Biochemist: What is the target, and where does the binder sit on it?

Structural biologist: It is a histidine phosphatase family protein from Actinomycetes, possibly just one domain of it. The site spans helices, strands and loops, mixing hydrophobic and charged side chains.

Biochemist: The target sequence is: MTTIFIARHGETVWHAENRYAGVSDITLTEHGLEQARALAAWAKDANLDAVYSSPLQRATTTAGAAAEAANVQLSVDARLMEIDWGQGEGLTRDEMAAAFPAAYESFVANPASSPLPGGESGQAAIERAMPALDEIVLRYPAGRVLVVGHSTLTRLVIATVTGMDLDRYRSTMPHVGNCTLTILRFSPTGTALLGFNLPTS

The starting binder, a nanobody numbered sequentially rather than by an antibody scheme, is: QVQLQESGGGLVQAGGSLRLSCAASGSIASAKFAGWYRQAPGKQREFVAISYRRETAYAGSVKGRFTISRDNAKNTVYLQMNSLEPEDTAVYYCNVILGPSQYWGQGTQVTVSA

Structure prediction before any mutation:
Amino acid sequence: MTTIFIARHGETVWHAENRYAGVSDITLTEHGLEQARALAAWAKDANLDAVYSSPLQRATTTAGAAAEAANVQLSVDARLMEIDWGQGEGLTRDEMAAAFPAAYESFVANPASSPLPGGESGQAAIERAMPALDEIVLRYPAGRVLVVGHSTLTRLVIATVTGMDLDRYRSTMPHVGNCTLTILRFSPTGTALLGFNLPTS
Amino acid sequence: QVQLQESGGGLVQAGGSLRLSCAASGSIASAKFAGWYRQAPGKQREFVAISYRRETAYAGSVKGRFTISRDNAKNTVYLQMNSLEPEDTAVYYCNVILGPSQYWGQGTQVTVSA
Repeated sequence: MTTIFIARHGETVWHAENRYAGVSDITLTEHGLEQARALAAWAKDANLDAVYSSPLQRATTTAGAAAEAANVQLSVDARLMEIDWGQGEGLTRDEMAAAFPAAYESFVANPASSPLPGGESGQAAIERAMPALDEIVLRYPAGRVLVVGHSTLTRLVIATVTGMDLDRYRSTMPHVGNCTLTILRFSPTGTALLGFNLPTS
Repeated sequence: QVQLQESGGGLVQAGGSLRLSCAASGSIASAKFAGWYRQAPGKQREFVAISYRRETAYAGSVKGRFTISRDNAKNTVYLQMNSLEPEDTAVYYCNVILGPSQYWGQGTQVTVSA
């Protein structure tokens, strides 16, 4: 059995402004760095075999601290990137509603199947992300692995492994805290959700 | 199915520059992600750079020195490598992700002498 801990990266400079960050490569705040240090303190005692990360610097900075503390290698995988918001990148909800009101309304109603203009569907995001998790399971069949990733991708992974309609990820799981843990156990009989949005301390 | 072939590697002195090219046998216009990884002797493959539409991300060790670009009309991904250091010595691999499928090139050797 493989245990995968998925942590959301630390707070970013767009968090305070409520701007959507998908593939945009933005940095952590001072508070985000504090959150990364708290995750690293947890990782030191978590008996991790590896740390994986999205290539976006908010994720690699968070994951790098944890990998160093746990004394394990950091591996970066592009398939773990956040959903691409398309024309919504860097916008607030009010700015989206003003810029493309009909598309925004459809996105709010069906956030996985009706992506923002030029954006990635939830199905497309899962089609790239799940093989990355499967490769981790194959490489660490009895291991404990931390993956530092993103809010929306994490919720889409949870929806996939629980059989939830992908369009329900936001209404069912409206919040994922920075550097909180989601815990998945992969086994031959299936994938268990052992925890969601858990604080490290 | 897409086949990728890297070129432009070679021997260069520290402080020098190289430009890697990755030619794809088919269209990469629909690929969400195109990027570069590298593997030094005795180490695991590590991330270098990724391009997605007009967005880019870089490993911290290469940021400011390396620039990824892509030309969808030519089905080619580029990596401009400036201010090369001996620690940049590795086999460089091109990577493209099309839906659920991940494609890799055969790699090109870059050797940076002191």

How do they meet?

Structural biologist: All three binding loops, CDR1 to CDR3, touch the target, as does part of the framework. These structures and all the outcomes are predictions, and real binding may differ.

Biochemist: With that design as the parent, what does changing the binder's glutamine 102 to tyrosine do?

Structural biologist: Predicted affinity decreases. Gln102, in CDR3, rests against the target's Arg79. The mutant cannot be placed reliably, so its contacts offer no explanation.

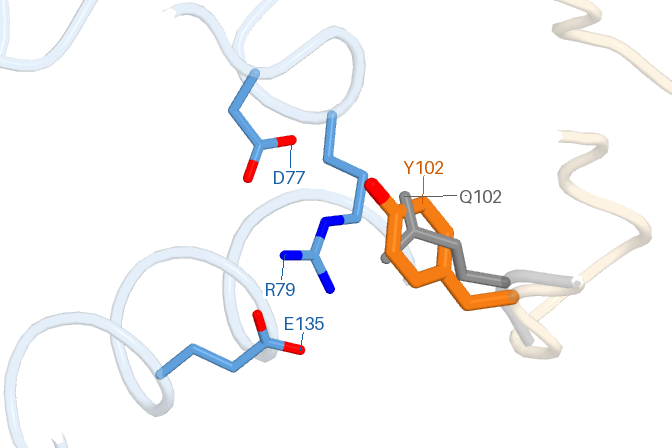
Glutamine 102 to tyrosine, overlaid on the parent's pose, with the old side chain gray, the new one orange, and target Asp77, Arg79 and Glu135 blue. Here and below, any dashes link polar atoms that lie close in one sampled model; the description keeps to bonds found in a majority of the models.

Biochemist: And glycine 99 to lysine, in the same loop?

Structural biologist: The calculation disfavors it. Gly99 only grazes the target's Arg128, and with lysine the binding arrangement becomes uncertain. The loop may need glycine's small size or backbone freedom.

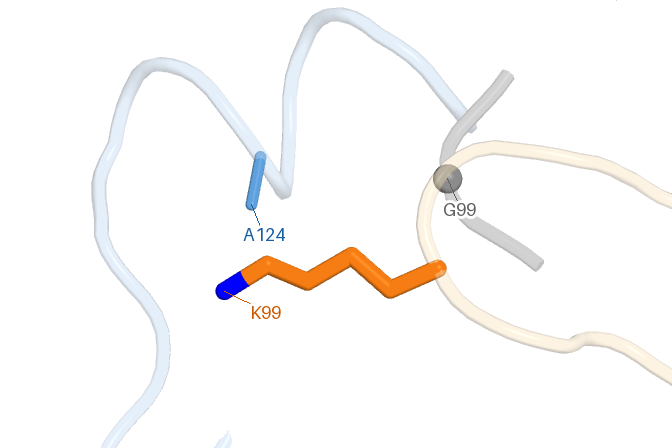
Glycine 99 to lysine, with target Ala124.

Biochemist: What about glutamine 102 to tryptophan?

Structural biologist: This mutant is inferior by the score. No trustworthy placement shows what becomes of the contact with target Arg79. Together with tyrosine, it suggests that bulky rings suit this position poorly.

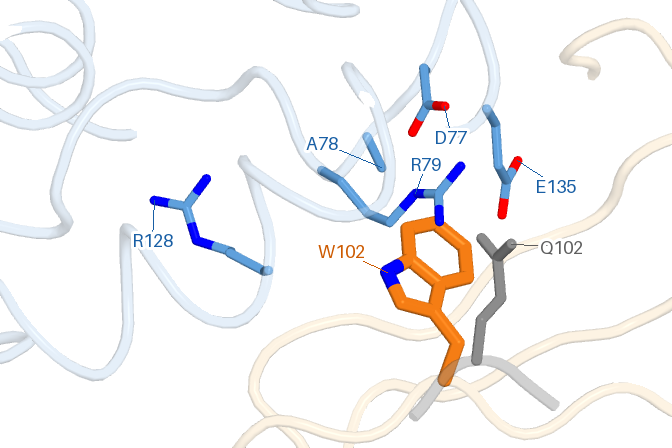
Glutamine 102 to tryptophan, with target Asp77, Ala78, Arg79, Arg128 and Glu135.

Biochemist: How does alanine 57 to isoleucine fare, in CDR2?

Structural biologist: Predicted affinity increases greatly, and this mutant becomes the parent. Alanine scarcely reaches the target's Asp25 and Pro55, whereas isoleucine lies against both, plus Leu56 and Met81. The larger, branched side chain probably fills spare room and shields a mostly hydrophobic patch from water.

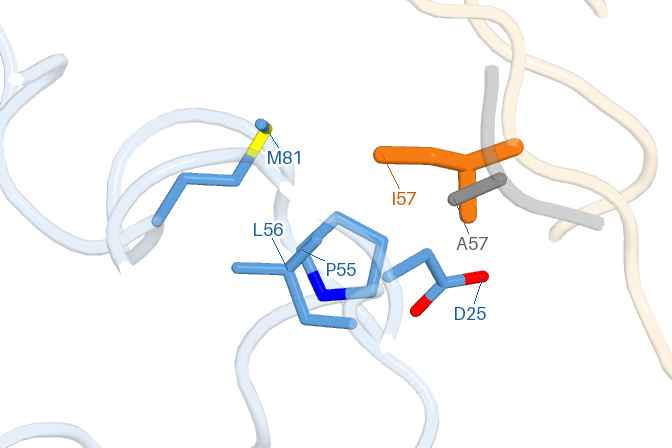
Alanine 57 to isoleucine, with target Asp25, Pro55, Leu56 and Met81.

Biochemist: And isoleucine 97 to valine, in CDR3?

Structural biologist: The modelled interface improves, so valine joins Ile57 in the parent. Although a carbon smaller, it still contacts target Arg79. Elsewhere, binder Lys32 gains a salt bridge to target Glu120 while approaching the similarly charged Arg128, and binder Tyr52 loses contact with target Met81. The benefit may therefore come from a shift in how the nanobody sits.

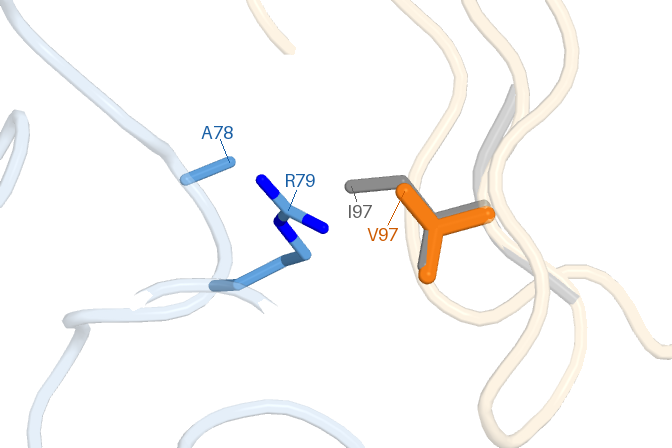
Isoleucine 97 to valine, with target Ala78 and Arg79.

Biochemist: What happens with isoleucine 50 to lysine?

Structural biologist: It is predicted to destabilize the complex severely. Ile50, in CDR2, sits against the target's Ala78, and the mutant has no dependable placement. A likely reason is the cost of burying a charge at a nonpolar contact.

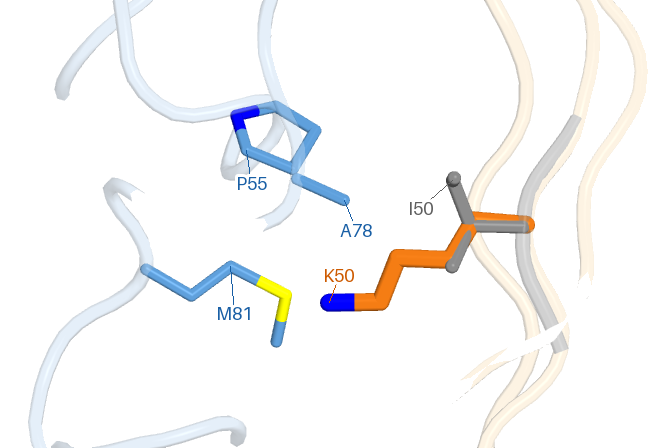
Isoleucine 50 to lysine, overlaid on the parent's pose, with target Pro55, Ala78 and Met81.

Biochemist: What about glutamine 102 to lysine?

Structural biologist: Predicted affinity is essentially unchanged, and the parent stays. In this parent, Gln102 only brushes target Arg79 and Glu135. Lysine forms salt bridges with target Asp77 and Glu135 but also lies against the positive Arg79, so attraction and repulsion may cancel. Added contacts from binder Phe33 to target Arg79, and from binder Tyr52 to target Met81, bring no net gain either.

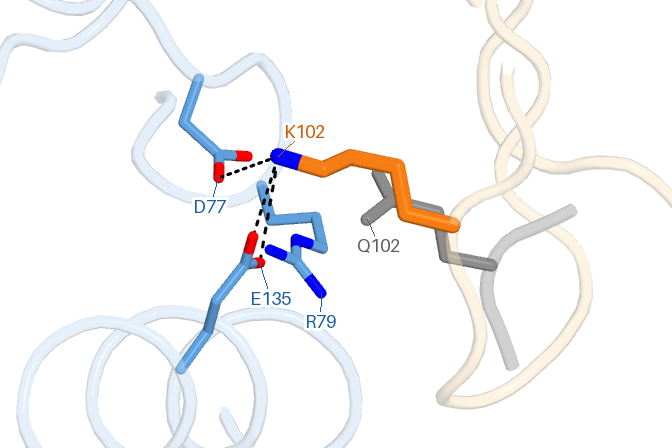
Glutamine 102 to lysine, with target Asp77, Arg79 and Glu135.

Biochemist: And glycine 99 to phenylalanine?

Structural biologist: The modelled interface deteriorates sharply. Glycine hardly meets target Glu127 and Arg128, while the ring rests on Glu127, and binder Glu55 gains contact with target Val23. Those additions do not explain the loss. As with lysine here, the loop may tolerate a large side chain poorly.

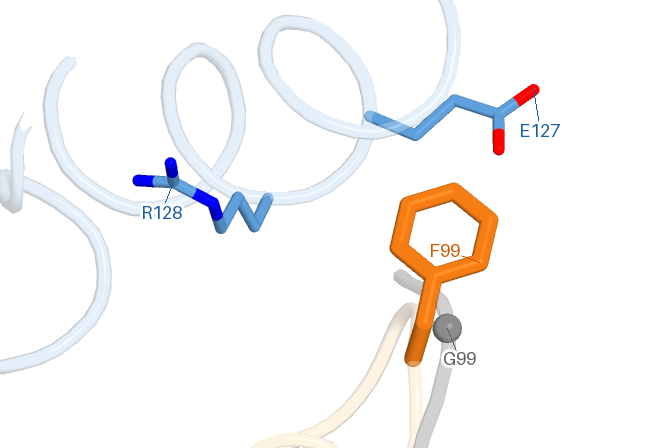
Glycine 99 to phenylalanine, with target Glu127 and Arg128.

Biochemist: What does glutamine 102 to glutamate do?

Structural biologist: It is strongly disfavored by the calculation. Glutamine's faint contacts give way to a salt bridge with target Arg79, but the new negative charge sits near target Asp77 and Glu135. Their repulsion probably outweighs the bridge. In this mixed cluster, either charge meets a neighbor of its own sign.

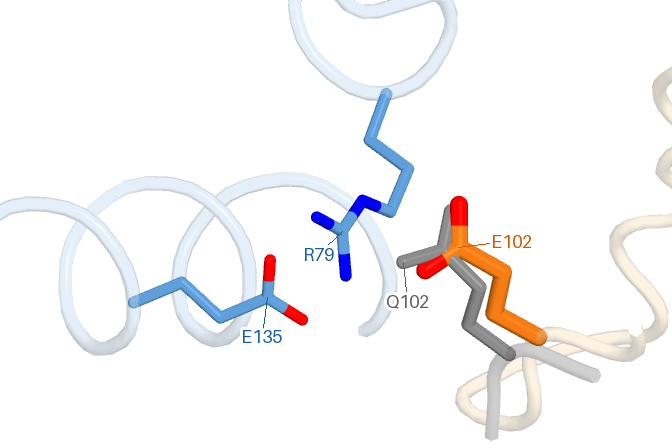
Glutamine 102 to glutamate, with target Arg79 and Glu135.

Biochemist: How about proline 100 to phenylalanine, also in CDR3?

Structural biologist: Predicted affinity decreases. Proline skims target Glu127 and Pro131, and phenylalanine contacts both more fully, so those contacts do not account for the result. Proline's rigidity may help shape the loop.

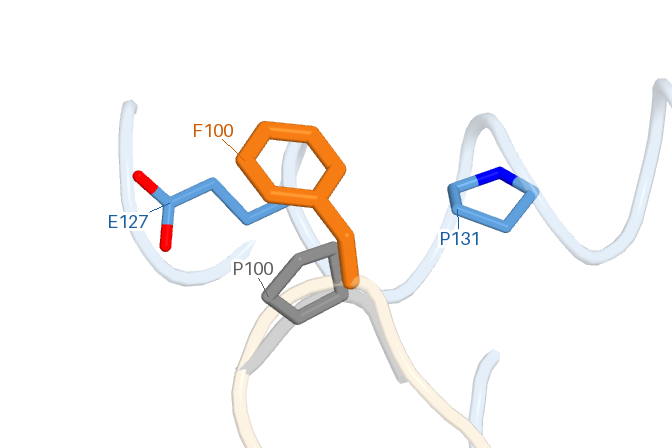
Proline 100 to phenylalanine, with target Glu127 and Pro131.

Biochemist: And lysine 32 to tryptophan, in CDR1?

Structural biologist: The replacement is predicted to destabilize the complex. Lysine pairs with target Glu120 and lies along Arg128. Tryptophan touches Glu120 but cannot form a salt bridge, which seems to matter more than relieving the repulsion from Arg128.

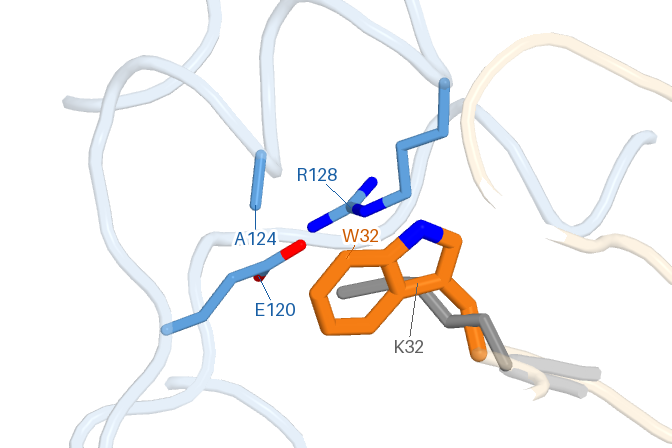
Lysine 32 to tryptophan, with target Glu120, Ala124 and Arg128.

Biochemist: What about tyrosine 52 to arginine, in CDR2?

Structural biologist: By the score, it is inferior to the parent. Tyrosine contacts target Val23 and hydrogen-bonds to Asp84. Arginine keeps the Val23 contact and forms salt bridges with Asp84 and Glu120, but approaches the target's positive Arg128. Binder Lys32 also loses its own bridge to Glu120, so arginine may be competing for an existing partner.

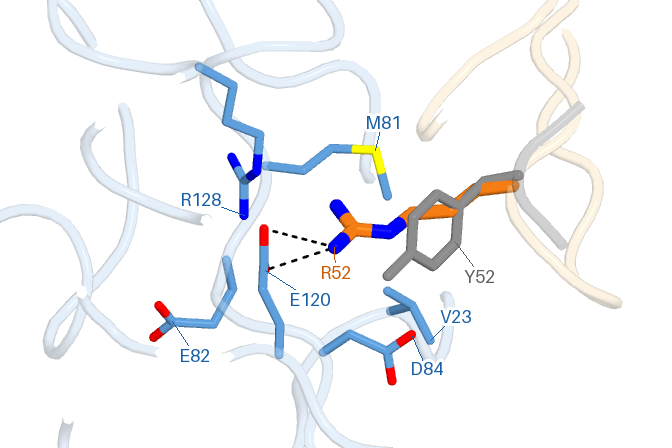
Tyrosine 52 to arginine, with target residues including Val23, Asp84, Glu120 and Arg128.

Biochemist: And tyrosine 52 to threonine?

Structural biologist: The calculation favors it, and it becomes the parent. Threonine gives up target Val23 and Asp84 and settles against Met81. Binder Arg54 takes over both vacated contacts, forming a salt bridge with Asp84, and binder Lys32 is no longer close to the charge of target Arg128. Removing the ring plausibly makes room for a better-suited neighbor.

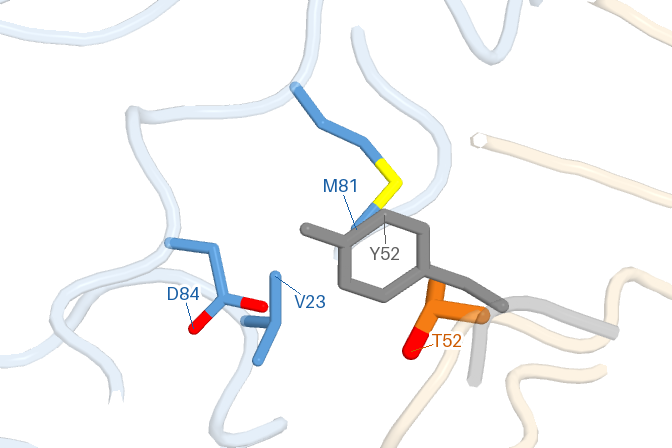
Tyrosine 52 to threonine, with target Val23, Met81 and Asp84.

Biochemist: What happens with arginine 54 to tyrosine?

Structural biologist: Predicted affinity decreases steeply. Arginine lies against target Val23, Asp84 and Gly86, with its salt bridge to Asp84 and a hydrogen bond to the Gly118 backbone. Tyrosine retains only a glancing contact with Asp84, suggesting that arginine's reach and charge matter here.

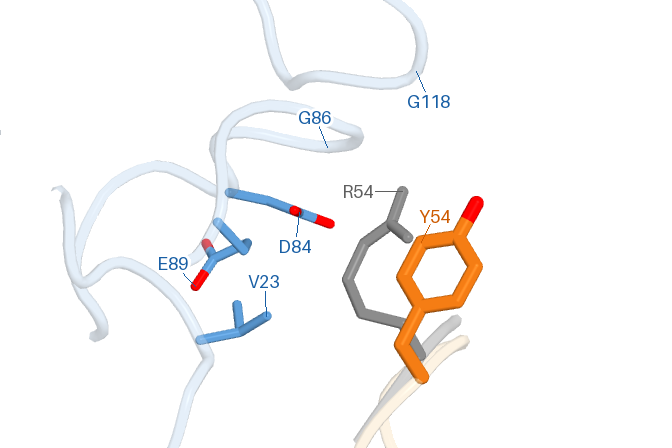
Arginine 54 to tyrosine, with target Val23, Asp84, Gly86, Glu89 and Gly118.

Biochemist: And phenylalanine 33 to threonine, in CDR1?

Structural biologist: The modelled interface deteriorates greatly. The ring spans target Ala78, Met81 and Arg128, while threonine reaches only Ala78. New contacts from binder Ile50 and Glu55 apparently cannot make up for that lost coverage.

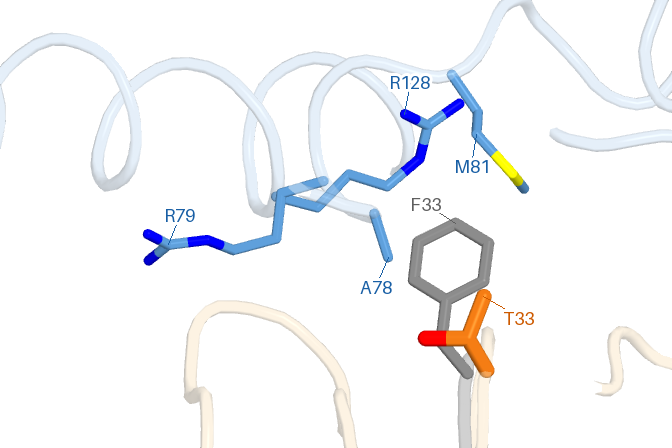
Phenylalanine 33 to threonine, with target Ala78, Arg79, Met81 and Arg128.

Biochemist: Which design comes out best overall?

Structural biologist: The one combining alanine 57 to isoleucine, isoleucine 97 to valine and tyrosine 52 to threonine. It is far superior to the start by the score, and its interface is predicted with confidence.

Its sequence is: QVQLQESGGGLVQAGGSLRLSCAASGSIASAKFAGWYRQAPGKQREFVAISTRRETIYAGSVKGRFTISRDNAKNTVYLQMNSLEPEDTAVYYCNVVLGPSQYWGQGTQVTVSA

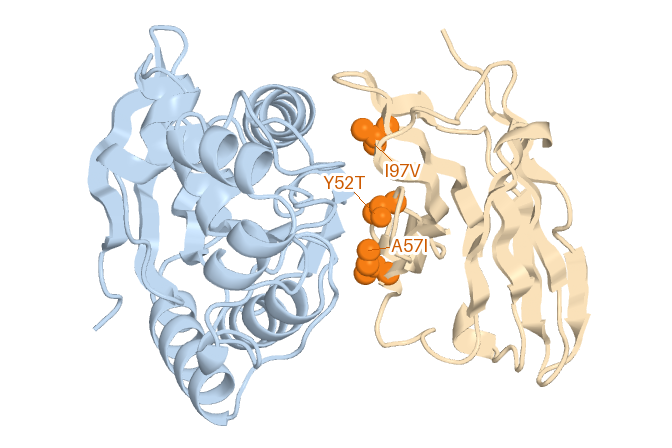
The final complex, with the target pale blue, the binder pale orange, and the replaced side chains Thr52, Ile57 and Val97 as orange spheres.

Biochemist: So what does this target want from a binder?

Structural biologist: The predictions favor hydrophobic coverage of target Pro55, Leu56, Ala78 and Met81, supplied by the binder's aromatic Phe33 and aliphatic Ile50 and Ile57. They also favor positive charges at binder positions 54 and 32, facing target Asp84 and Glu120, and compact side chains at 52 and 97. Framework Tyr37, Gln44 and Phe47 contact the target too, though no mutant tests them.

In CDR3, the predictions favor keeping Gly99 and Pro100, with glutamine or lysine at 102. They argue against aromatic rings at 32, 54, 99, 100 or 102, glutamate at 102, lysine at 50 or 99, arginine at 52, and shrinking Phe33.